Designing a minibinder against a flavin-nucleotide-binding protein-like protein

The target is a flavin-nucleotide-binding protein-like protein from Halobacteria.

Target sequence: MHDQIGYSLSTAEATAFLEQQGHGTLCLANDNRAYGLPISYGYDEGYDRIVMEFVSTDSSKKEQFVSTSEEVTFSTYAFQDTSTWASVIVTGTIHHIPSEKVSSRVAALFFGRADDAAGDIRWMDDETFDKSWYEIDIETLSGRRGEKVPTQEQ

Starting binder sequence: SEAERNTETATFTKKGSDGKRYLLFIFANKQGKLKFVVYELKGPISKAEIERLRQENLKNFVAE

Predicted structure:
Amino acid sequence: MHDQIGYSLSTAEATAFLEQQGHGTLCLANDNRAYGLPISYGYDEGYDRIVMEFVSTDSSKKEQFVSTSEEVTFSTYAFQDTSTWASVIVTGTIHHIPSEKVSSRVAALFFGRADDAAGDIRWMDDETFDKSWYEIDIETLSGRRGEKVPTQEQ
Amino acid sequence: SEAERNTETATFTKKGSDGKRYLLFIFANKQGKLKFVVYELKGPISKAEIERLRQENLKNFVAE
């Protein structure tokens, strides 16, 4: 046991960590190139999905983005010290959410993470940017941890 | 009003990275309109005050 680095997360541990975090990296691929895109997200446990809002100045990039990387990987981690850390990797299918289907609940899942809001609040109200909503339908969820999983204060 | 009753609302507080507390309202209708209203909280706020603010902003959302 001591010759292993960390422990596998159970599904319950991985989903709890995913719900806790609210930030991570969306991993995309295009023509043998990989792109890592830092994002904020909300976890929608009821529909087993990750929801996010993109701000873009060019809507055609959003369409290319989705069409070239339909299956995507999402990763989030936290590190405090060598015994207190965790990481989760999600694979799934990314889809656009039409604006008429973005409920106040979906938006609240995205904006409701309490750990860093000041900069995000300005972007929520900035009407000069195009905003579009996406979901990742989770197909696989896995993770690892140290002795303890880092926790976040409210 | 019927438009007010057909509007989805979410209300919550959150702490910003600046250490300040904020009250947020999110309004959404079935036509795809989505609006955020943000207040900085400088002290405790009663449920009654929150509800009054929510209703004021709901009327504005519907009137737009």
């Amino acid at each position: 046991m001591h010759d292993q680095i960390g422990y596998s997360l159970s599904t319950a541990e991985a989903t709890a960590f995913l719900e806790q975090q609210g930030h991570g990296t969306l991993c995309l691929a295009n023509d043998n190139r990989a792109y890592g895109l830092p994002i904020s997200y909300g976890y929608d446990e009821g529909y087993d999905r990750i929801v996010m809002e993109f701000v873009s100045t060019d809507s055609s990039k959003k369409e290319q983005f989705v069409s070239t990387s339909e299956e995507v990987t999402f990763s989030t981690y936290a590190f405090q010290d060598t015994s207190t850390w965790a990481s989760v990797i999600v694979t799934g299918t990314i889809h656009h959410i039409p604006s008429e289907k973005v409920s106040s609940r979906v938006a609240a899942l995205f904006f409701g993470r309490a750990d860093d809001a000041a900069g995000d609040i300005r972007w929520m109200d900035d009407e000069t940017f195009d905003k579009s909503w996406y979901e990742i339908d989770i197909e696989t969820l896995s993770g690892r941890r140290g002795e303890k999983v880092p926790t976040q204060e409210q | 009003s019927e438009a007010e009753r057909n509007t989805e609302t979410a209300t919550f507080t959150k702490k910003g990275s600046d250490g300040k507390r904020y009250l947020l309202f999110i309004f959404a209708n079935k036509q795809g309109k989505l609006k955020f209203v943000v207040y900085e909280l400088k002290g405790p706020i009663s449920k009654a005050e929150i509800e009054r603010l929510r209703q004021e902003n709901l009327k504005n959302f519907v009137a737009e």

Nothing here is measured: every structure and every effect on binding is a computed prediction.

1. True or false: relative to the starting design, L34F would favor binding? False; it is predicted to disfavor binding. Neither design docks reliably, so contacts cannot explain why phenylalanine fares worse than leucine on the binder's third strand. The starting design remains the template, the best design so far, from which each new variant is made.

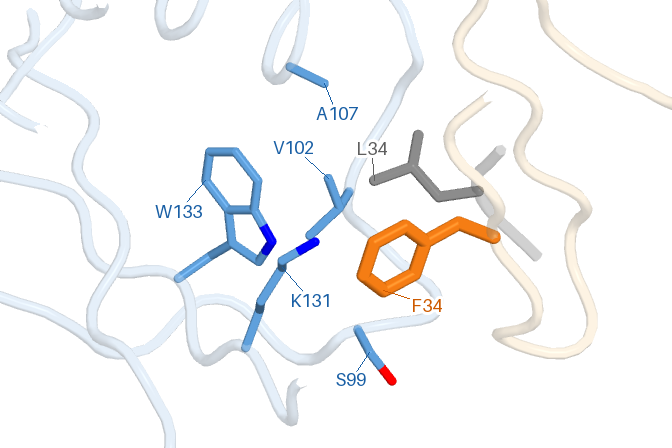
L34F near target Val102, Ala107 and Trp133, with the old side chain gray, the new one orange and target residues blue. Each close-up shows one of several predicted models, with close polar atoms joined by dashes; the text goes by what most predictions agree on, which may be fewer bonds.

2. Where does the L24W variant stand relative to the template? Far ahead in predicted binding. The binder now takes up a well-defined position, with Trp24 on its second strand lying against Phe111 in a target helix. The broad indole ring probably offers that aromatic residue more nonpolar surface than leucine can. L24W is carried forward.

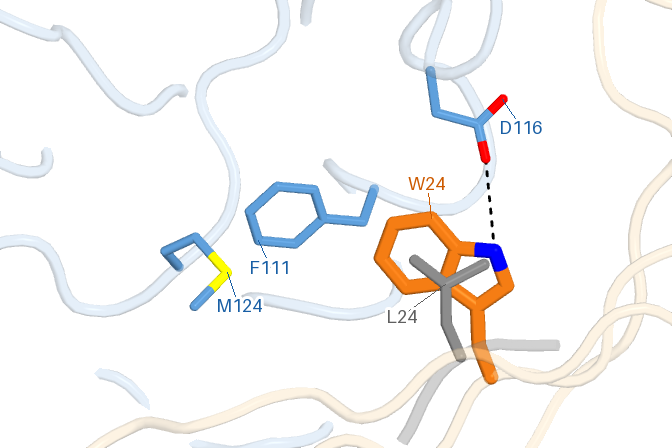
L24W with target Phe111, Asp116 and Met124.

3. How does the Q31I variant compare with the template in affinity? The predictions match closely. Glutamine and isoleucine in this binder loop both only graze target Glu100, which may be why polarity matters little here. Binder Phe36 picks up a contact with target Met124, to no evident benefit, and Gln31 stays.

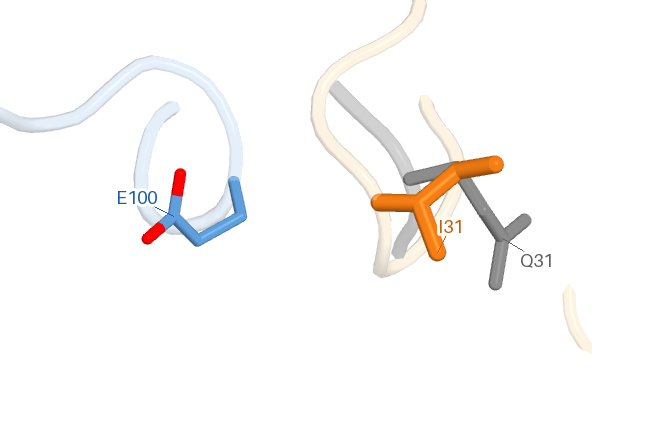
Q31I with target Glu100.

4. Does E8T improve binding, or is it a liability? It improves predicted binding. Glu8, on the binder's first strand, rests against target Ser103 and hydrogen-bonds to the backbone of target Ser104. Threonine gives up that packing but bonds with Ser104 more extensively, and the backbones of binder residues 8, 9 and 10 join in. A short, strand-favoring side chain with a hydroxyl seems to let this stretch settle closer. E8T enters the template.

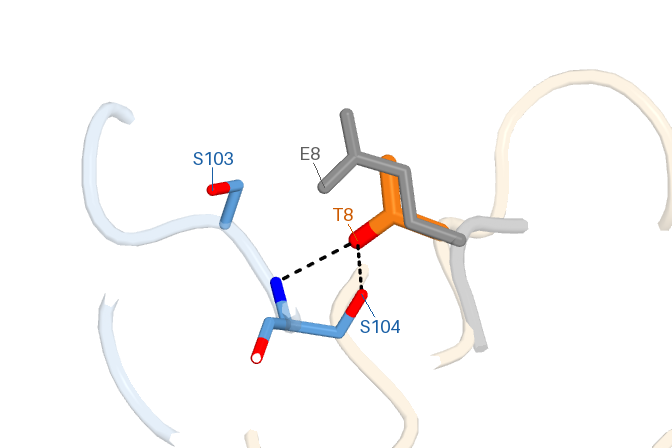
E8T with target Ser103 and Ser104.

5. Does A28L favor binding or disfavor it? It is predicted to disfavor it. Ala28, on the binder's second strand, nestles against target Ser103 and Ser104, whereas leucine only brushes target Val102. Binder Trp24 gains a contact with target Ala118, but binder Thr8 and Ala10 lose hydrogen bonds to Ser104. The extra bulk probably pries this close fit apart, and Ala28 is retained.

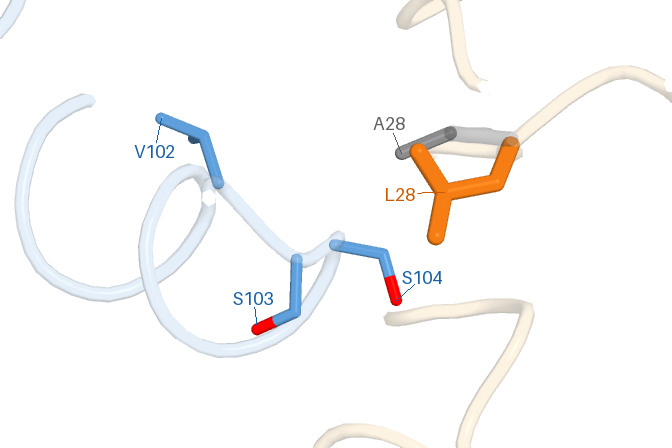
A28L with target Val102, Ser103 and Ser104.

6. What happens to binding if A10V is introduced? Predicted binding decreases. Ala10, on the binder's first strand, touches target Ser104 and hydrogen-bonds to it through its own backbone. Valine also reaches target Ala108 but loses that bond, while binder Trp24 parts from target Ile121. The added nonpolar contact apparently fails to cover these losses, and the mutation is dropped.

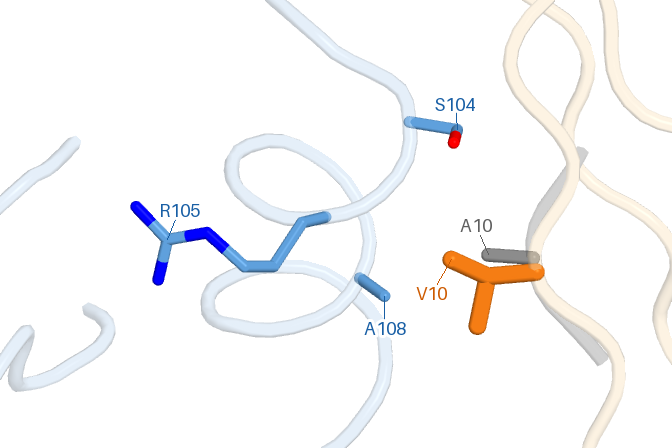
A10V with target Ser104, Arg105 and Ala108.

7. True or false: relative to the template, F12V would favor binding? False; it is predicted to disfavor binding strongly. Phe12, on the binder's first strand, covers Ala108, Phe111 and Gly112 of the target helix, while valine scarcely reaches Ala108. Binder Ile26 also loses contact with Phe111, and a new backbone hydrogen bond from binder Phe36 to target Asp125 does not compensate. The small alanine and glycine probably leave a hollow that takes a ring to fill. Phe12 stays.

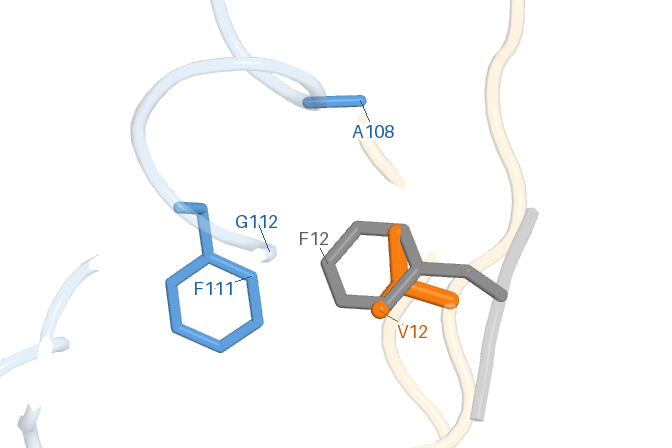
F12V with target Ala108, Phe111 and Gly112.

8. Where does the K30H variant stand relative to the template? Level with it in predicted binding. Lysine in this binder loop makes only glancing contact with target Glu100, without a salt bridge, and histidine does the same. There seems to be little to lose or gain, and the template is unchanged.

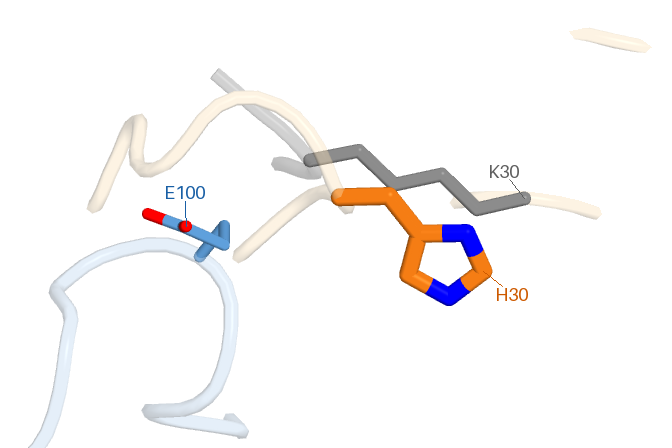
K30H with target Glu100.

9. How does the T9V variant compare with the template in affinity? It is predicted to fall far short. Thr9, on the binder's first strand, hydrogen-bonds to target Ser104, and with valine there is no dependable docking. Valine has much the same shape but lacks the hydroxyl. Because the bond comes from Thr9's backbone, however, the contacts do not explain so large a loss. Thr9 is kept.

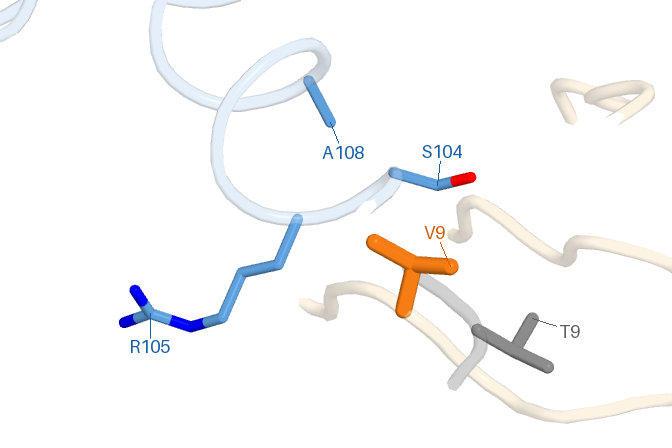
T9V with target Ser104, Arg105 and Ala108.

10. Does A10L improve binding, or is it a liability? It is predicted to be a severe liability. Binder Ala10 sits directly against target Ser104, and with leucine the binder can no longer be placed with any certainty. Together with the milder setback from valine, this suggests that room beside the target helix is limited. The mutation is not adopted.

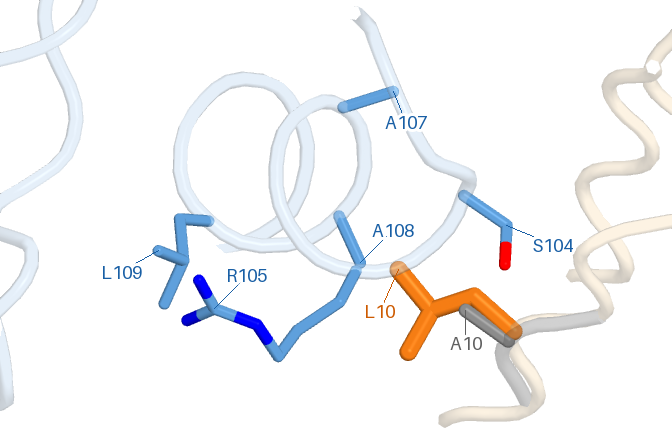
A10L, laid onto the template's pose, with target Ser104, Arg105, Ala107 and Ala108.

11. Does G32E favor binding or disfavor it? It strongly disfavors predicted binding. Gly32, on the binder's third strand, lightly touches target Ser99 and Glu100, and the glutamate variant finds no convincing placement. Repulsion from Glu100, crowding, or the loss of a backbone shape that suits glycine could each be responsible. Gly32 remains.

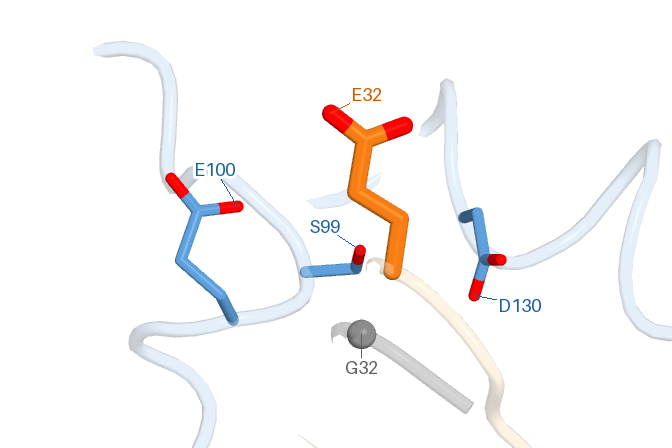
G32E with target Ser99, Glu100 and Asp130.

12. What happens to binding if L34W is introduced? Predicted binding drops sharply. Binder Leu34 fits against target Ala107 and Trp133, whereas tryptophan leaves the docking uncertain. Phenylalanine also fares poorly at this third-strand position, so the site probably suits a medium aliphatic side chain better than a bulky, rigid ring. The template keeps Leu34.

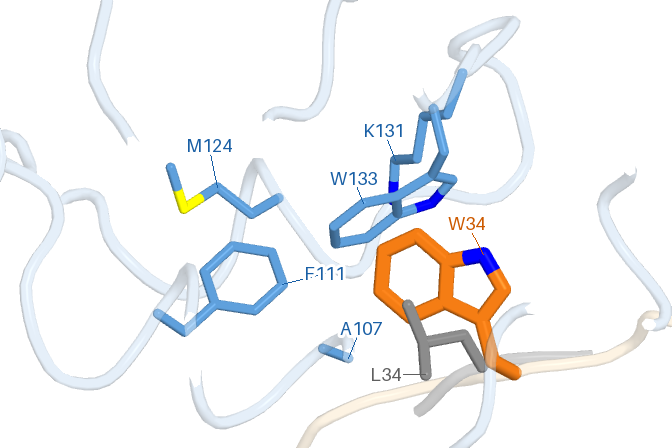
L34W with target Ala107, Phe111, Met124 and Trp133.

13. True or false: relative to the template, A10T would favor binding? True, according to the prediction. Threonine keeps alanine's packing and backbone hydrogen bond with target Ser104, reaches target Ala108, and adds hydrogen bonds to Ser104 and the backbone of target Arg105. Binder Thr8 loses its own backbone bond to Ser104. Since the similarly sized valine is unfavorable, the hydroxyl is the likely source of the gain. A10T is carried forward.

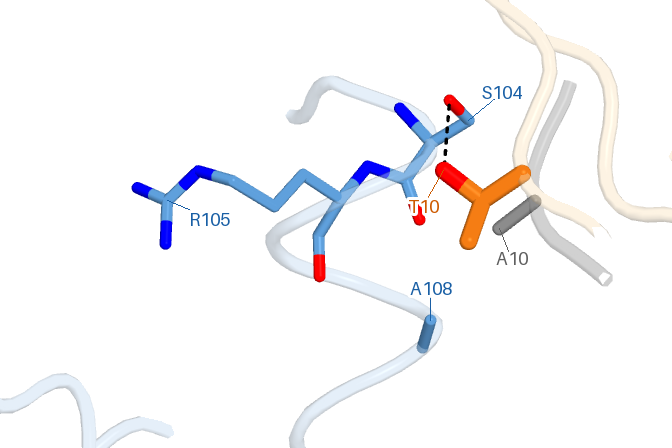
A10T with target Ser104, Arg105 and Ala108.

14. Where does the S17N variant stand relative to the template? About level in computed binding. Ser17, in a binder loop, hydrogen-bonds through its backbone to target Asp116. Asparagine adds a side-chain bond to the Asp116 backbone and leans on target Asp116 and Ala117. These additions bring no clear benefit, perhaps because they only replace bonds to water. Ser17 stays.

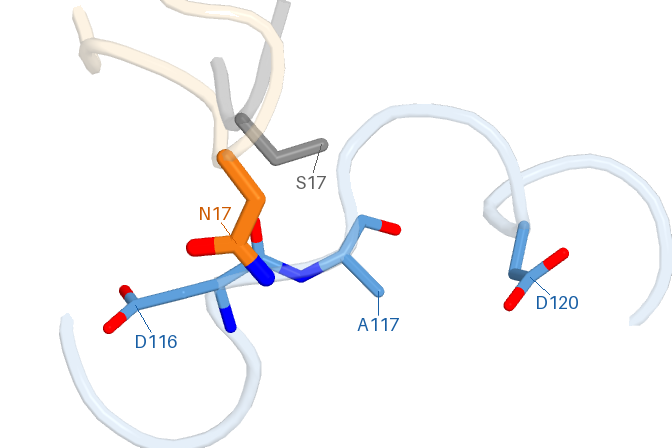
S17N with target Asp116, Ala117 and Asp120.

15. How does the K14N variant compare with the template in affinity? Its predicted affinity falls far short. Lys14, on the binder's first strand, hydrogen-bonds to the backbones of target Phe111 and Ala114, lies against target Gly112 and forms a salt bridge with target Asp116. Asparagine keeps only a faint touch on Gly112, and the binder shifts. Lysine's length probably delivers a positive charge to exposed carbonyls at the helix end, which a short, neutral amide cannot do. Lys14 is retained.

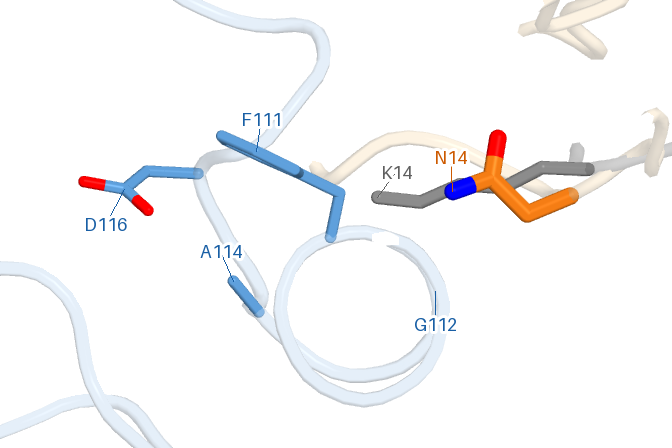
K14N with target Phe111, Gly112, Ala114 and Asp116.

16. Does K15R improve binding, or is it a liability? Neither; it is predicted to be about neutral. Lysine at this position on the binder's first strand skims target Asp116, and arginine skims target Gln154 instead. The charge is conserved and neither side chain appears to contribute much, so the template stands.

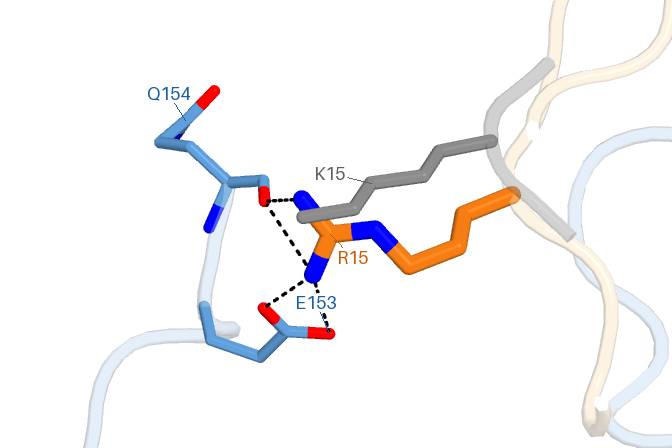
K15R with target Glu153 and Gln154.

17. Does T8E favor binding or disfavor it? Neither, the prediction suggests. Restoring glutamate keeps a hydrogen bond to the backbone of target Ser104 and trades the bond to its side chain for packing against target Ser103 and Ser104. Binder Thr9 loses its backbone bond to Ser104. Threonine's earlier advantage may have faded because binder Thr10 now secures the same target residue. The template keeps Thr8.

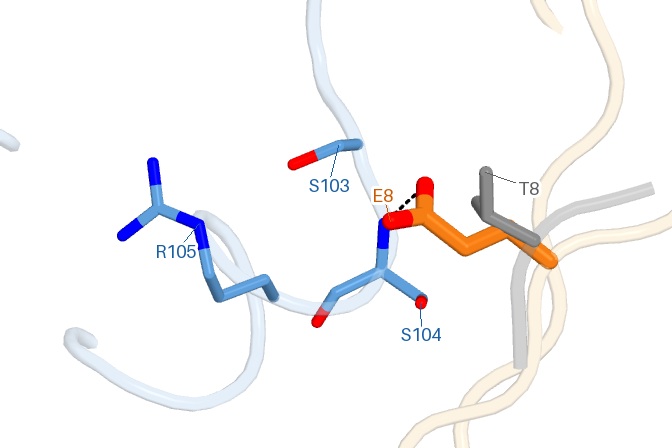
T8E with target Ser103, Ser104 and Arg105.

18. What happens to binding if T8E and F36P are introduced together? Predicted binding increases. On the binder's third strand, Phe36 hardly meets target Phe111, whereas proline tucks against both Phe111 and target Met124. Binder Glu8 again rests on target Ser103 and bonds to the Ser104 backbone. Binder Thr9 and Thr10 give up some hydrogen bonding to Ser104, and binder Ile26 leaves target Ala107. As T8E alone is neutral, the gain probably comes from proline's compact ring fitting the nonpolar patch, at least alongside Glu8. Both mutations are carried forward.

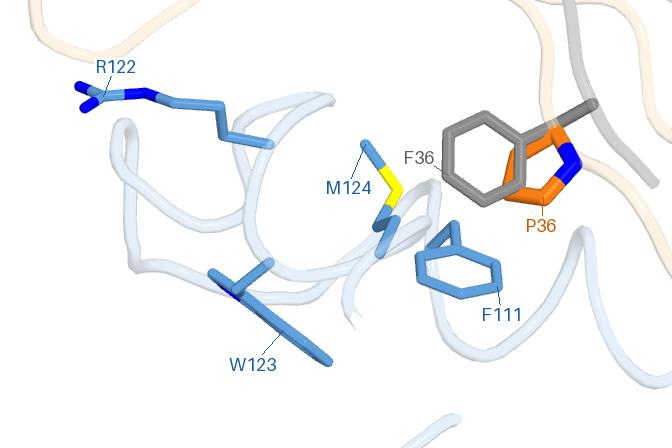
F36P with target Phe111, Arg122, Trp123 and Met124.

19. True or false: relative to the template, E8S would favor binding? False; predicted binding is essentially unaffected. Serine loses glutamate's packing against target Ser103 but hydrogen-bonds to both the backbone and side chain of target Ser104. Binder Thr9 regains its bond to Ser104, and binder Ala28 meets Ser103. These exchanges appear to balance, and Glu8 stays.

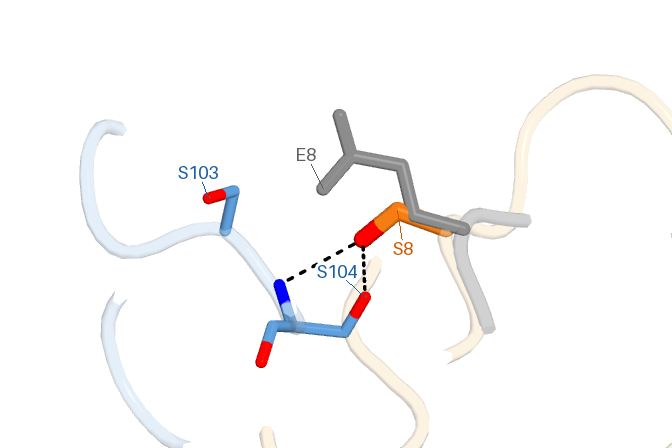
E8S with target Ser103 and Ser104.

The best design overall is variant 18, which is predicted to bind far better than the start and has a confidently modelled interface. It carries A10T, L24W and F36P, with position 8 back at its original glutamate.

Final binder sequence: SEAERNTETTTFTKKGSDGKRYLWFIFANKQGKLKPVVYELKGPISKAEIERLRQENLKNFVAE

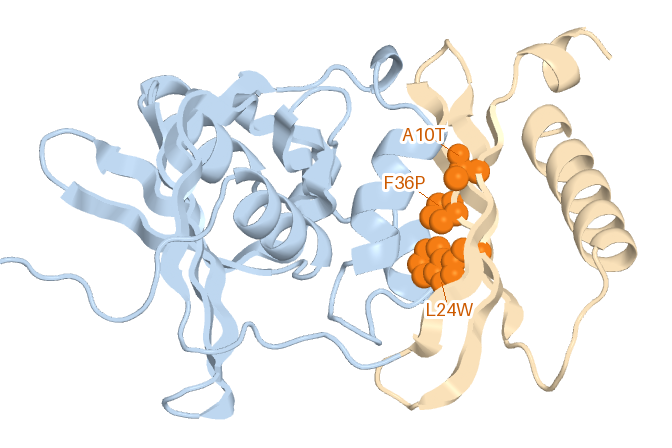
The final complex, with the target pale blue, the binder pale orange and the side chains that differ from the start as orange spheres.

The predictions favor a binder whose strands cover the nonpolar surface around target Phe111. That calls for large aromatic side chains at binder positions 12 and 24: phenylalanine over target Ala108, Phe111 and Gly112, and tryptophan against target Phe111 and Met124. Smaller nonpolar residues complete the fit, with binder Pro36 also on Phe111 and Met124, Ile26 along the target helix, and Leu34 against target Ala107 and Trp133.

Polar contacts are favored at both ends of that helix. Near target Ser104 and Arg105, binder position 10 does best with the small, hydroxyl-bearing threonine, and once that is present, position 8 accepts glutamate, threonine or serine. At the other end, binder position 14 favors a long, positively charged lysine that reaches the target backbone.

The predictions argue against shortening binder Phe12 or Lys14, putting valine at 9, adding purely nonpolar bulk at 10 or 28, replacing Gly32 with glutamate, or placing an aromatic ring at 34. The substitutions tried at binder positions 15, 17, 30 and 31 make little difference to predicted binding.